# Mutating a nanobody against a cyprinoid cystatin

The target is cystatin from Cyprinoidei: MNTEMLKCGEWTPEEPITPEEEDICLKMKSDIEKKAGVTFKAYIPLSFRTQLVSGTNHLVKVYVGVGVCVHAMIYEALPCSGRKMTVTGVQHPKIACEPLIPFGH

The starting nanobody, numbered sequentially rather than by an antibody scheme: QVQLVETGGGLVQPGGSLRLSCTASGFDILFNRIHWVRQAPGKGLEWLSSIFALFDLKSYADSVKGRFTISRDNAKNTLYLQMNSLQPDDTAVYFCARREYPSSGEIQDYWGQGTQVTVSS

All structures and effects on binding described here are computed predictions, and none has been tested by experiment.

1. What does leucine in place of the binder's Arg99 do? In the starting design, the first incumbent, this CDR3 arginine forms a salt bridge with Asp23 and rests against Leu26, both on a target helix. The mutant scores far below the incumbent. It has no reliable modeled placement on the target, plausibly because leucine is shorter and cannot pair with the aspartate's charge.

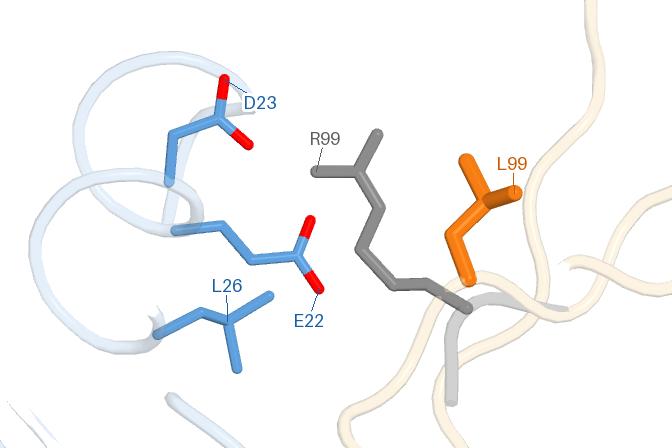
Leucine in place of Arg99, laid onto the incumbent's pose, with the old side chain gray, the new one orange and target residues Glu22, Asp23 and Leu26 blue. Each close-up shows one of several predicted models, with close polar atoms joined by dashes; a bond that most other predictions lack is treated as absent in the text.

2. How does the binder fare with glutamate in place of Arg33? This CDR1 arginine lies against the target's Ile17 and hydrogen-bonds to the backbone of its Pro45. The predicted loss is large. No dependable complex emerges, and a likely reason is that glutamate gives up the hydrogen bond while bringing negative charge near the target's Glu22.

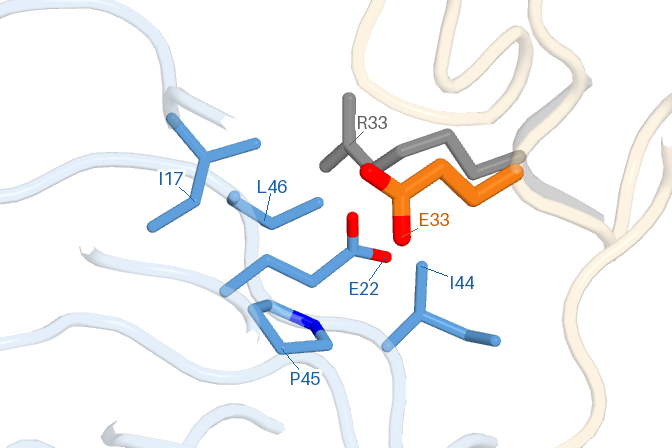
Glutamate in place of Arg33, laid onto the incumbent's pose near target Ile17, Glu22 and Pro45.

3. What follows from isoleucine in place of Phe31 and tryptophan in place of Tyr101? The binder's Phe31 only grazes target Ile44, while Tyr101 in CDR3 leans on target Leu26 and Lys29. The mutant scores about level with the incumbent, which stays. Ile31 is just as peripheral, and Trp101 keeps Leu26 but loses Lys29, so the larger ring seems to add nothing.

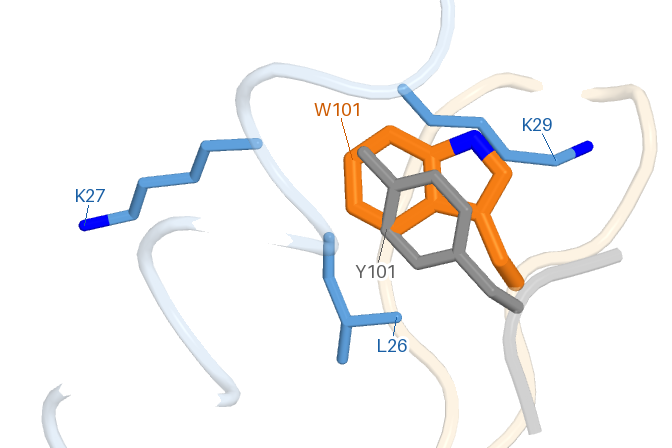
Tryptophan in place of Tyr101, beside target Leu26, Lys27 and Lys29.

4. What happens with methionine in place of Ser59 and serine in place of Arg99? Ser59 in CDR2 hydrogen-bonds to the backbone of target Ile17, and Arg99 engages target Asp23 and Leu26. By the score, the pair is far inferior. Its position on the target is uncertain. Removing the salt bridge could suffice to explain this, leaving the methionine's effect unknown.

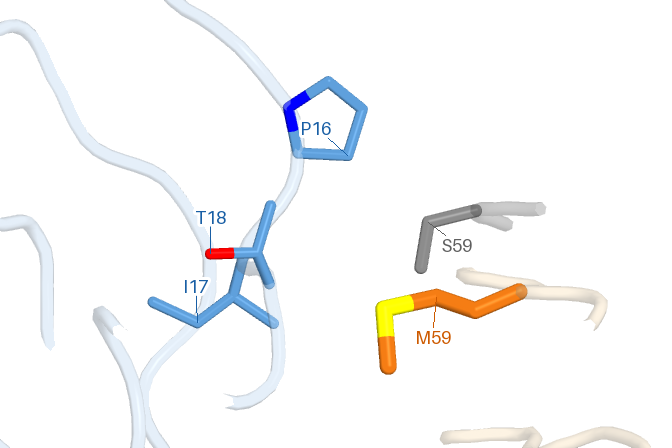
Methionine in place of Ser59, near target Pro16, Ile17 and Thr18.

5. What comes of tryptophan in place of Leu57, phenylalanine in place of Lys58 and tryptophan in place of Tyr101? In CDR2, Leu57 contacts target Leu46 and Lys58 brushes target Pro16; Tyr101 meets target Leu26 and Lys29. The result is a large predicted loss, with no trustworthy pose. Since Trp101 is tolerated in mutant 3, suspicion falls on the bulky CDR2 mutations, though neither is tested alone.

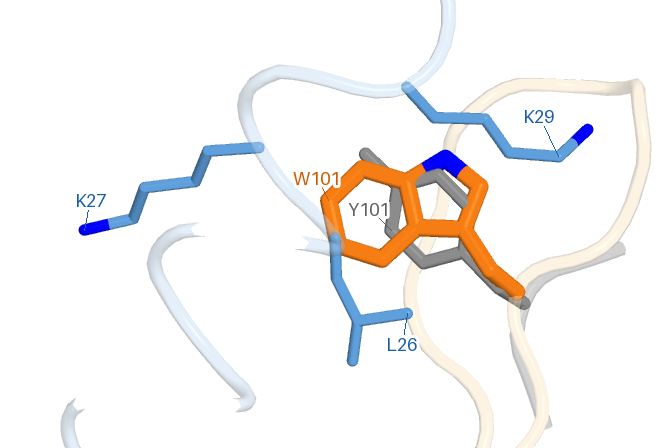
Tryptophan in place of Tyr101, with target Leu26, Lys27 and Lys29 drawn.

6. What is the effect of alanine in place of Tyr101, whose contacts are the target's Leu26 and Lys29? This mutant scores far above the incumbent and replaces it. Ala101 still touches Leu26, and its backbone hydrogen-bonds to Lys29. The binder's Ser103 gains a hydrogen bond to target Glu33, while Ser59 loses its bond to target Ile17. Removing the ring probably lets CDR3 settle more comfortably against the helix.

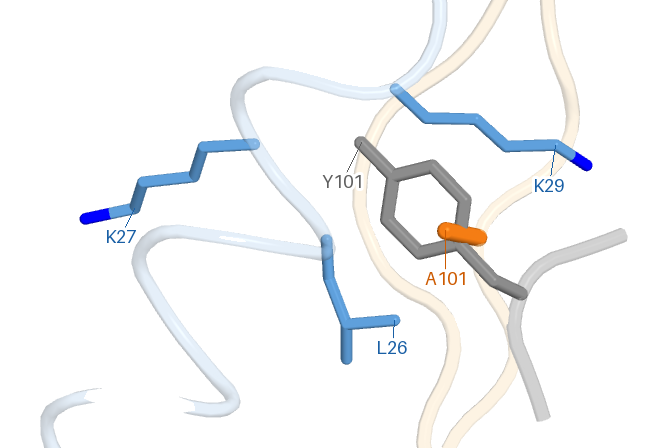
Alanine in place of Tyr101, facing target Leu26, Lys27 and Lys29.

7. With Ala101 carried forward, how do tryptophan in place of Phe55 and phenylalanine in place of Arg99 perform? Phe55 in CDR2 sits against target Leu46, Tyr63 and Ala96, and Arg99 pairs with target Asp23. The mutant falls far below the incumbent in score. No convincing arrangement is found. The missing arginine is again a likely cause, so little can be concluded about Trp55.

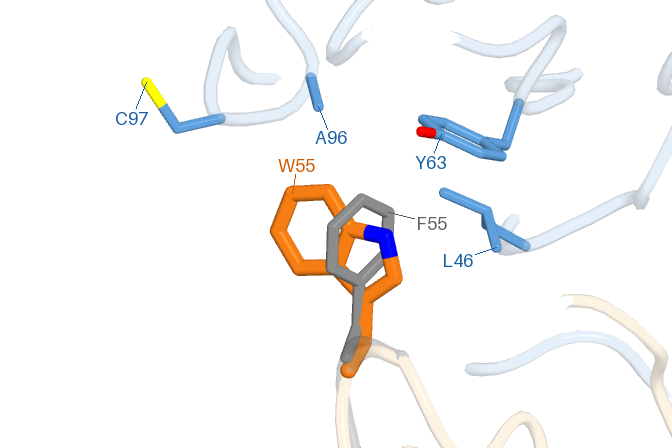
Tryptophan in place of Phe55, laid onto the incumbent's pose near target Leu46, Tyr63 and Ala96.

8. What about valine in place of Asn32 and leucine in place of Phe52? The binder's Asn32 scarcely reaches target Ile44, whereas Phe52 covers Ile44, Leu46 and Tyr63 on the target's strands. The score is essentially unchanged, and neither mutation is kept. Val32 has no lasting contact, Leu52 holds only Ile44, and the binder's Phe55 and Leu57 lose target Ala96 and Leu46, respectively. Two additions may compensate: a salt bridge from Arg33 to target Glu22, and contact between Ile107 and target Lys27.

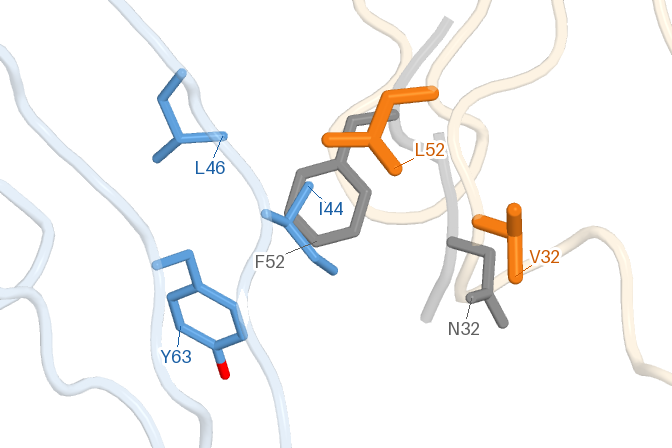
Leucine in place of Phe52 and valine in place of Asn32, with target Ile44, Leu46 and Tyr63.

9. How does the binder respond to serine in place of Arg33, glutamine in place of Leu54 and isoleucine in place of Phe55? Arg33 meets target Ile17 and Pro45. Both CDR2 residues touch target Tyr63, with Phe55 also reaching Leu46 and Ala96. A large predicted loss follows. The complex cannot be modeled with confidence, perhaps because nonpolar contact is trimmed at several sites at once.

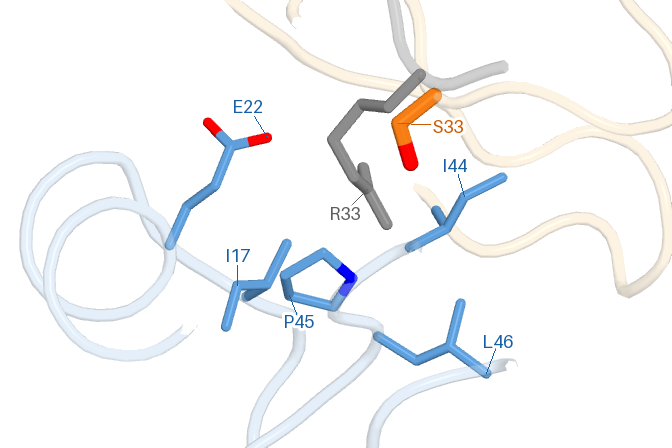
Serine in place of Arg33, near target Ile17, Glu22 and Pro45.

10. What do glutamine in place of Leu54 and phenylalanine in place of Ser103 bring? Leu54 rests on target Tyr63, and Ser103 hydrogen-bonds to target Glu33. The mutant roughly ties with the incumbent and is set aside. Gln54 hydrogen-bonds to Tyr63, while Phe103 finds no stable partner. The binder's Ala101 and Ile107 gain packing against target Lys29 and Lys27, but Arg33 and Leu57 lose theirs against target Ile17 and Leu46. These exchanges appear to cancel.

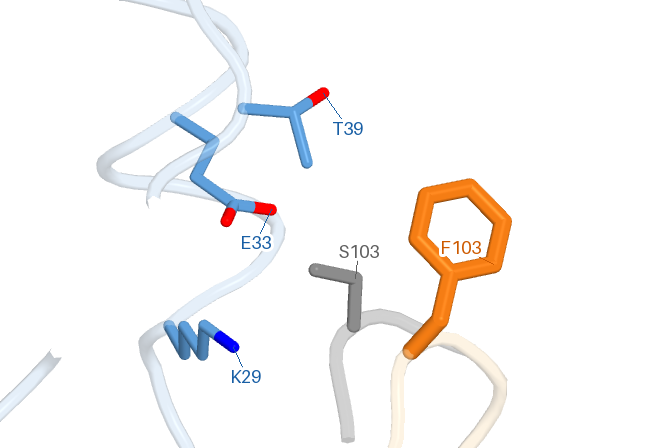
Phenylalanine in place of Ser103, with target Lys29, Glu33 and Thr39.

11. What results from alanine in place of Asn32, phenylalanine in place of His35 and tyrosine in place of Arg99? Asn32 skims target Ile44, His35 hydrogen-bonds to target Glu22, and Arg99 contacts target Asp23 and Leu26. This combination is far inferior by the score. Its pose is unresolved, possibly because two neighboring target acids lose their partners and face aromatic rings instead.

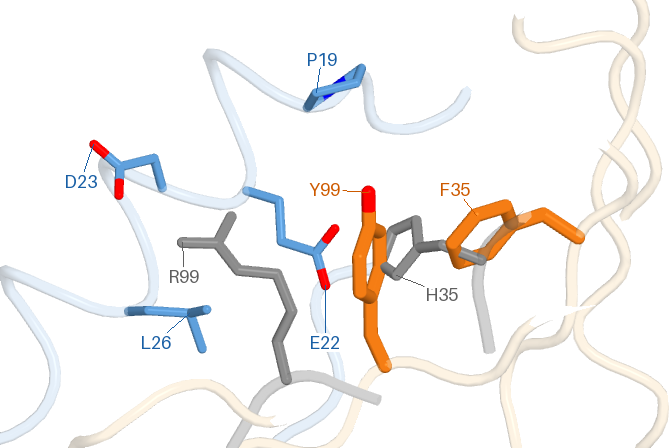
Tyrosine in place of Arg99 and phenylalanine in place of His35, near target Pro19, Glu22, Asp23 and Leu26.

12. Where do aspartate in place of Phe31 and leucine in place of Arg33 lead? Phe31 lightly touches target Ile44; Arg33 contacts target Ile17 and bonds to the Pro45 backbone. The mutant is superior by the score and becomes the incumbent. Asp31 remains marginal, and Leu33 keeps Ile17 without the hydrogen bond. The binder's Ser59 picks up target Pro16, while Ser103 loses its bond to target Glu33. Nonpolar contact thus seems sufficient at binder position 33, although the credit cannot be divided between the mutations.

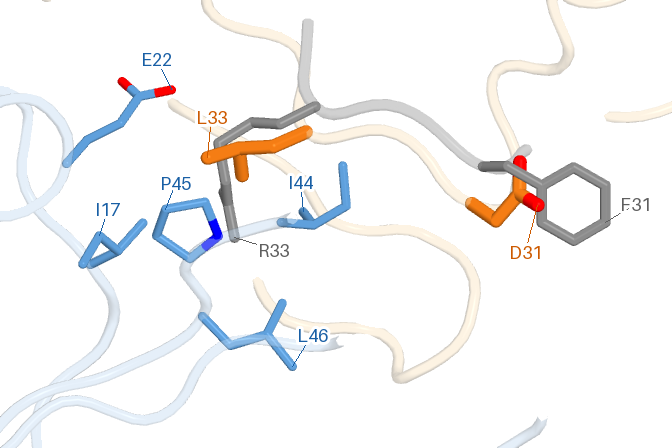
Leucine in place of Arg33 and aspartate in place of Phe31, with target Ile17, Ile44 and Pro45.

13. What does valine in place of the binder's Ile29 do? This CDR1 residue has no persistent contact with the target. The score hardly moves, and the incumbent stands. Val29 also stays clear of the target, as might be expected for a conservative mutation outside the interface.

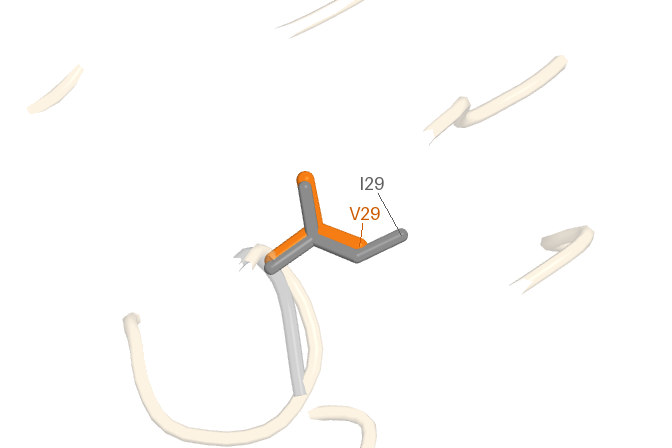
Valine in place of Ile29, with no target residue near enough to draw.

14. How do valine in place of Leu33 and phenylalanine in place of Leu54 fare? These binder leucines lie against target Ile17 and Tyr63, respectively. The mutant scores far below the incumbent. Val33 only brushes target Ile17, Glu22, Ile44 and Pro45, while Phe54 retains Tyr63. New contacts from Trp47 to target Thr18 and from Ser59 to the Ile17 backbone do not make up the difference. Valine may be too short, though Phe54 could share the blame.

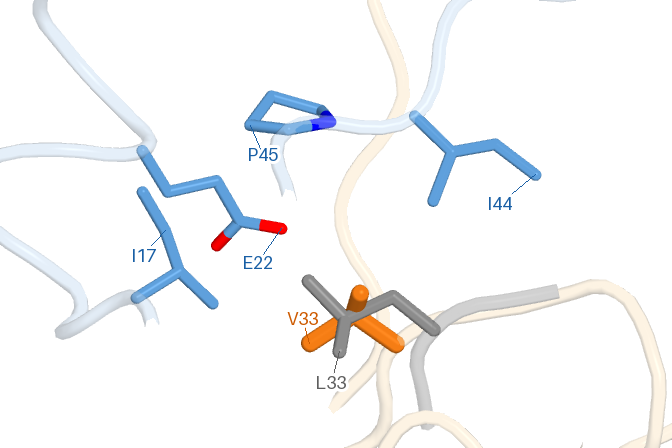
Valine in place of Leu33, among target Ile17, Glu22, Ile44 and Pro45.

15. What happens with tyrosine in place of the binder's Asn32, which just reaches target Ile44? There is a predicted loss, so asparagine stays. Tyr32 touches Ile44 just as faintly, and the contacts do not explain the decline.

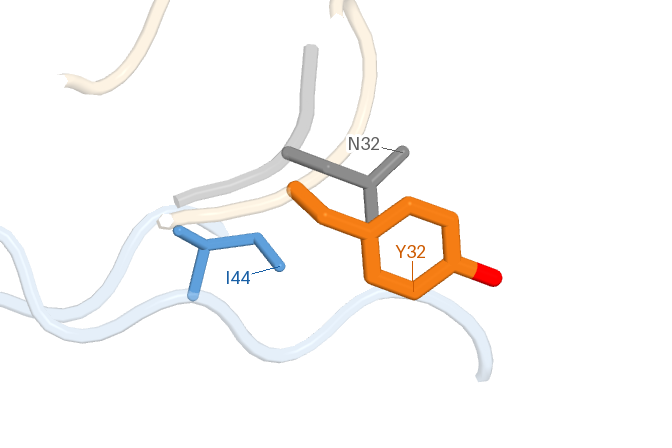
Tyrosine in place of Asn32, beside target Ile44.

16. What is the effect of phenylalanine in place of both Arg99 and Ala101? In the incumbent, Arg99 lies along target Glu22 and Leu26 and pairs with Asp23, while Ala101 also touches Leu26. The predicted loss is large, and no credible binding pose remains. The mutant removes the salt bridge and restores a ring at binder position 101, both likely costs given mutants 1 and 6.

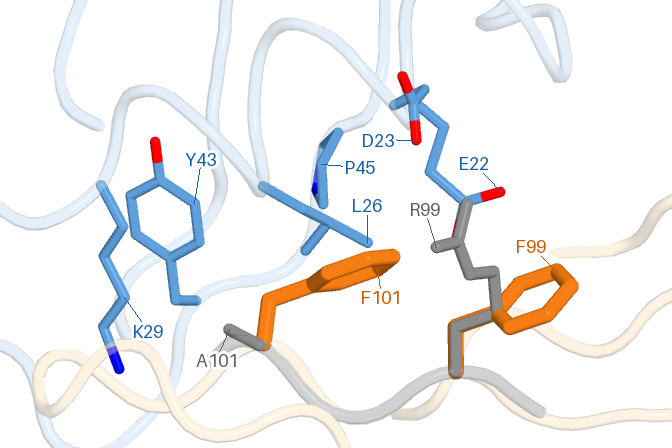
Phenylalanine in place of Arg99 and Ala101, laid onto the incumbent's pose near target Glu22, Asp23, Leu26 and Lys29.

17. What follows from isoleucine in place of Leu33, valine in place of Phe52 and tryptophan in place of Arg99? Leu33 touches target Ile17, Phe52 spans target Ile44, Leu46 and Tyr63, and Arg99 engages target Glu22, Asp23 and Leu26. The mutant is inferior by the score. Ile33 contacts target Ile17, Glu22, Ile44 and Pro45, and Trp99 keeps Glu22 and Leu26 without the salt bridge. Val52 makes only glancing contacts, and Phe55 loses target Ala96. The binder's His35, Trp47 and Ser59 gain contacts with target Pro19, Thr18 and Ile17, which may partly offset the lost charge pair and strand coverage.

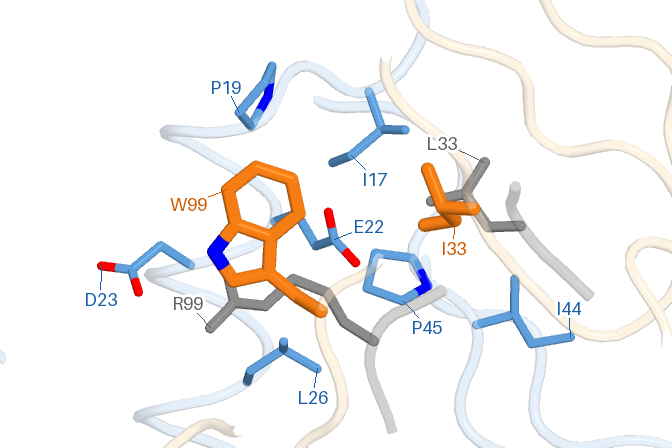
Isoleucine in place of Leu33 and tryptophan in place of Arg99, with target Ile17, Glu22, Asp23 and Leu26.

18. What comes of glycine in place of Pro102, lysine in place of Gln108 and serine in place of Asp109? Of these CDR3 residues, Pro102 grazes target Lys29 and the others have no regular target contact. The outcome is a predicted gain, and all three mutations are kept. None of the new residues holds a target contact, but Arg99 adds a salt bridge to target Glu22. The effect seems indirect: a more flexible, more positive loop may present the arginine better, though no single mutation can be credited.

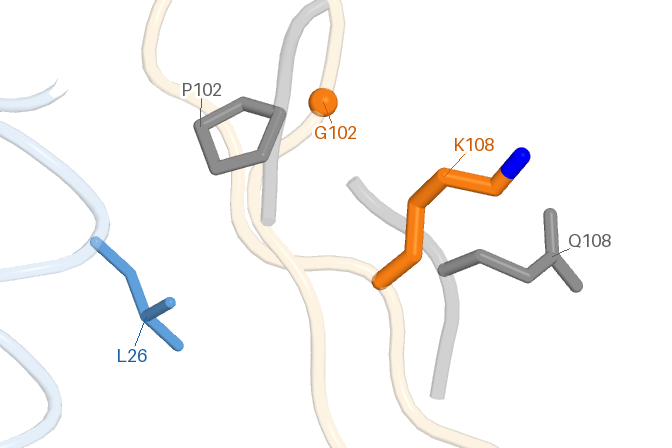
Glycine in place of Pro102 and lysine in place of Gln108, with target Leu26.

The best design overall is mutant 18, which carries Asp31, Leu33, Ala101, Gly102, Lys108 and Ser109. It scores far above the starting nanobody, and its interface is modeled with confidence.

Its sequence is: QVQLVETGGGLVQPGGSLRLSCTASGFDILDNLIHWVRQAPGKGLEWLSSIFALFDLKSYADSVKGRFTISRDNAKNTLYLQMNSLQPDDTAVYFCARREAGSSGEIKSYWGQGTQVTVSS

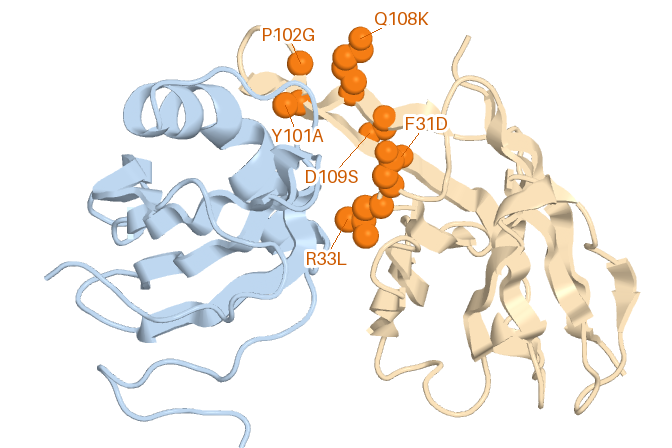
The whole final complex, with the target pale blue, the binder pale orange and the side chains that differ from the start as orange spheres.

Against this cystatin, the predictions favor arginine at binder position 99, paired with target Glu22 and Asp23, with the binder's His35 also bonding to Glu22. Further along that helix, they favor a small residue at binder position 101, where alanine joins Ile107 around target Leu26. Leucine suits binder position 33, against target Ile17, while the binder's Trp47 and Ser59 meet target Pro19 and Pro16. The nonpolar CDR2 residues Phe52, Leu54, Phe55 and Leu57 cover the target patch of Ile44, Leu46, Tyr63 and Ala96, with leucine at 52 and glutamine at 54 tolerated in the combinations tried.

In the binder, the predictions argue against replacing Arg99, or placing glutamate at 33, tyrosine at 32 or an aromatic ring at 101. Less certainly, because the evidence comes from combined mutations, they also disfavor short side chains at 33 and 52 and bulky rings at 57 and 58.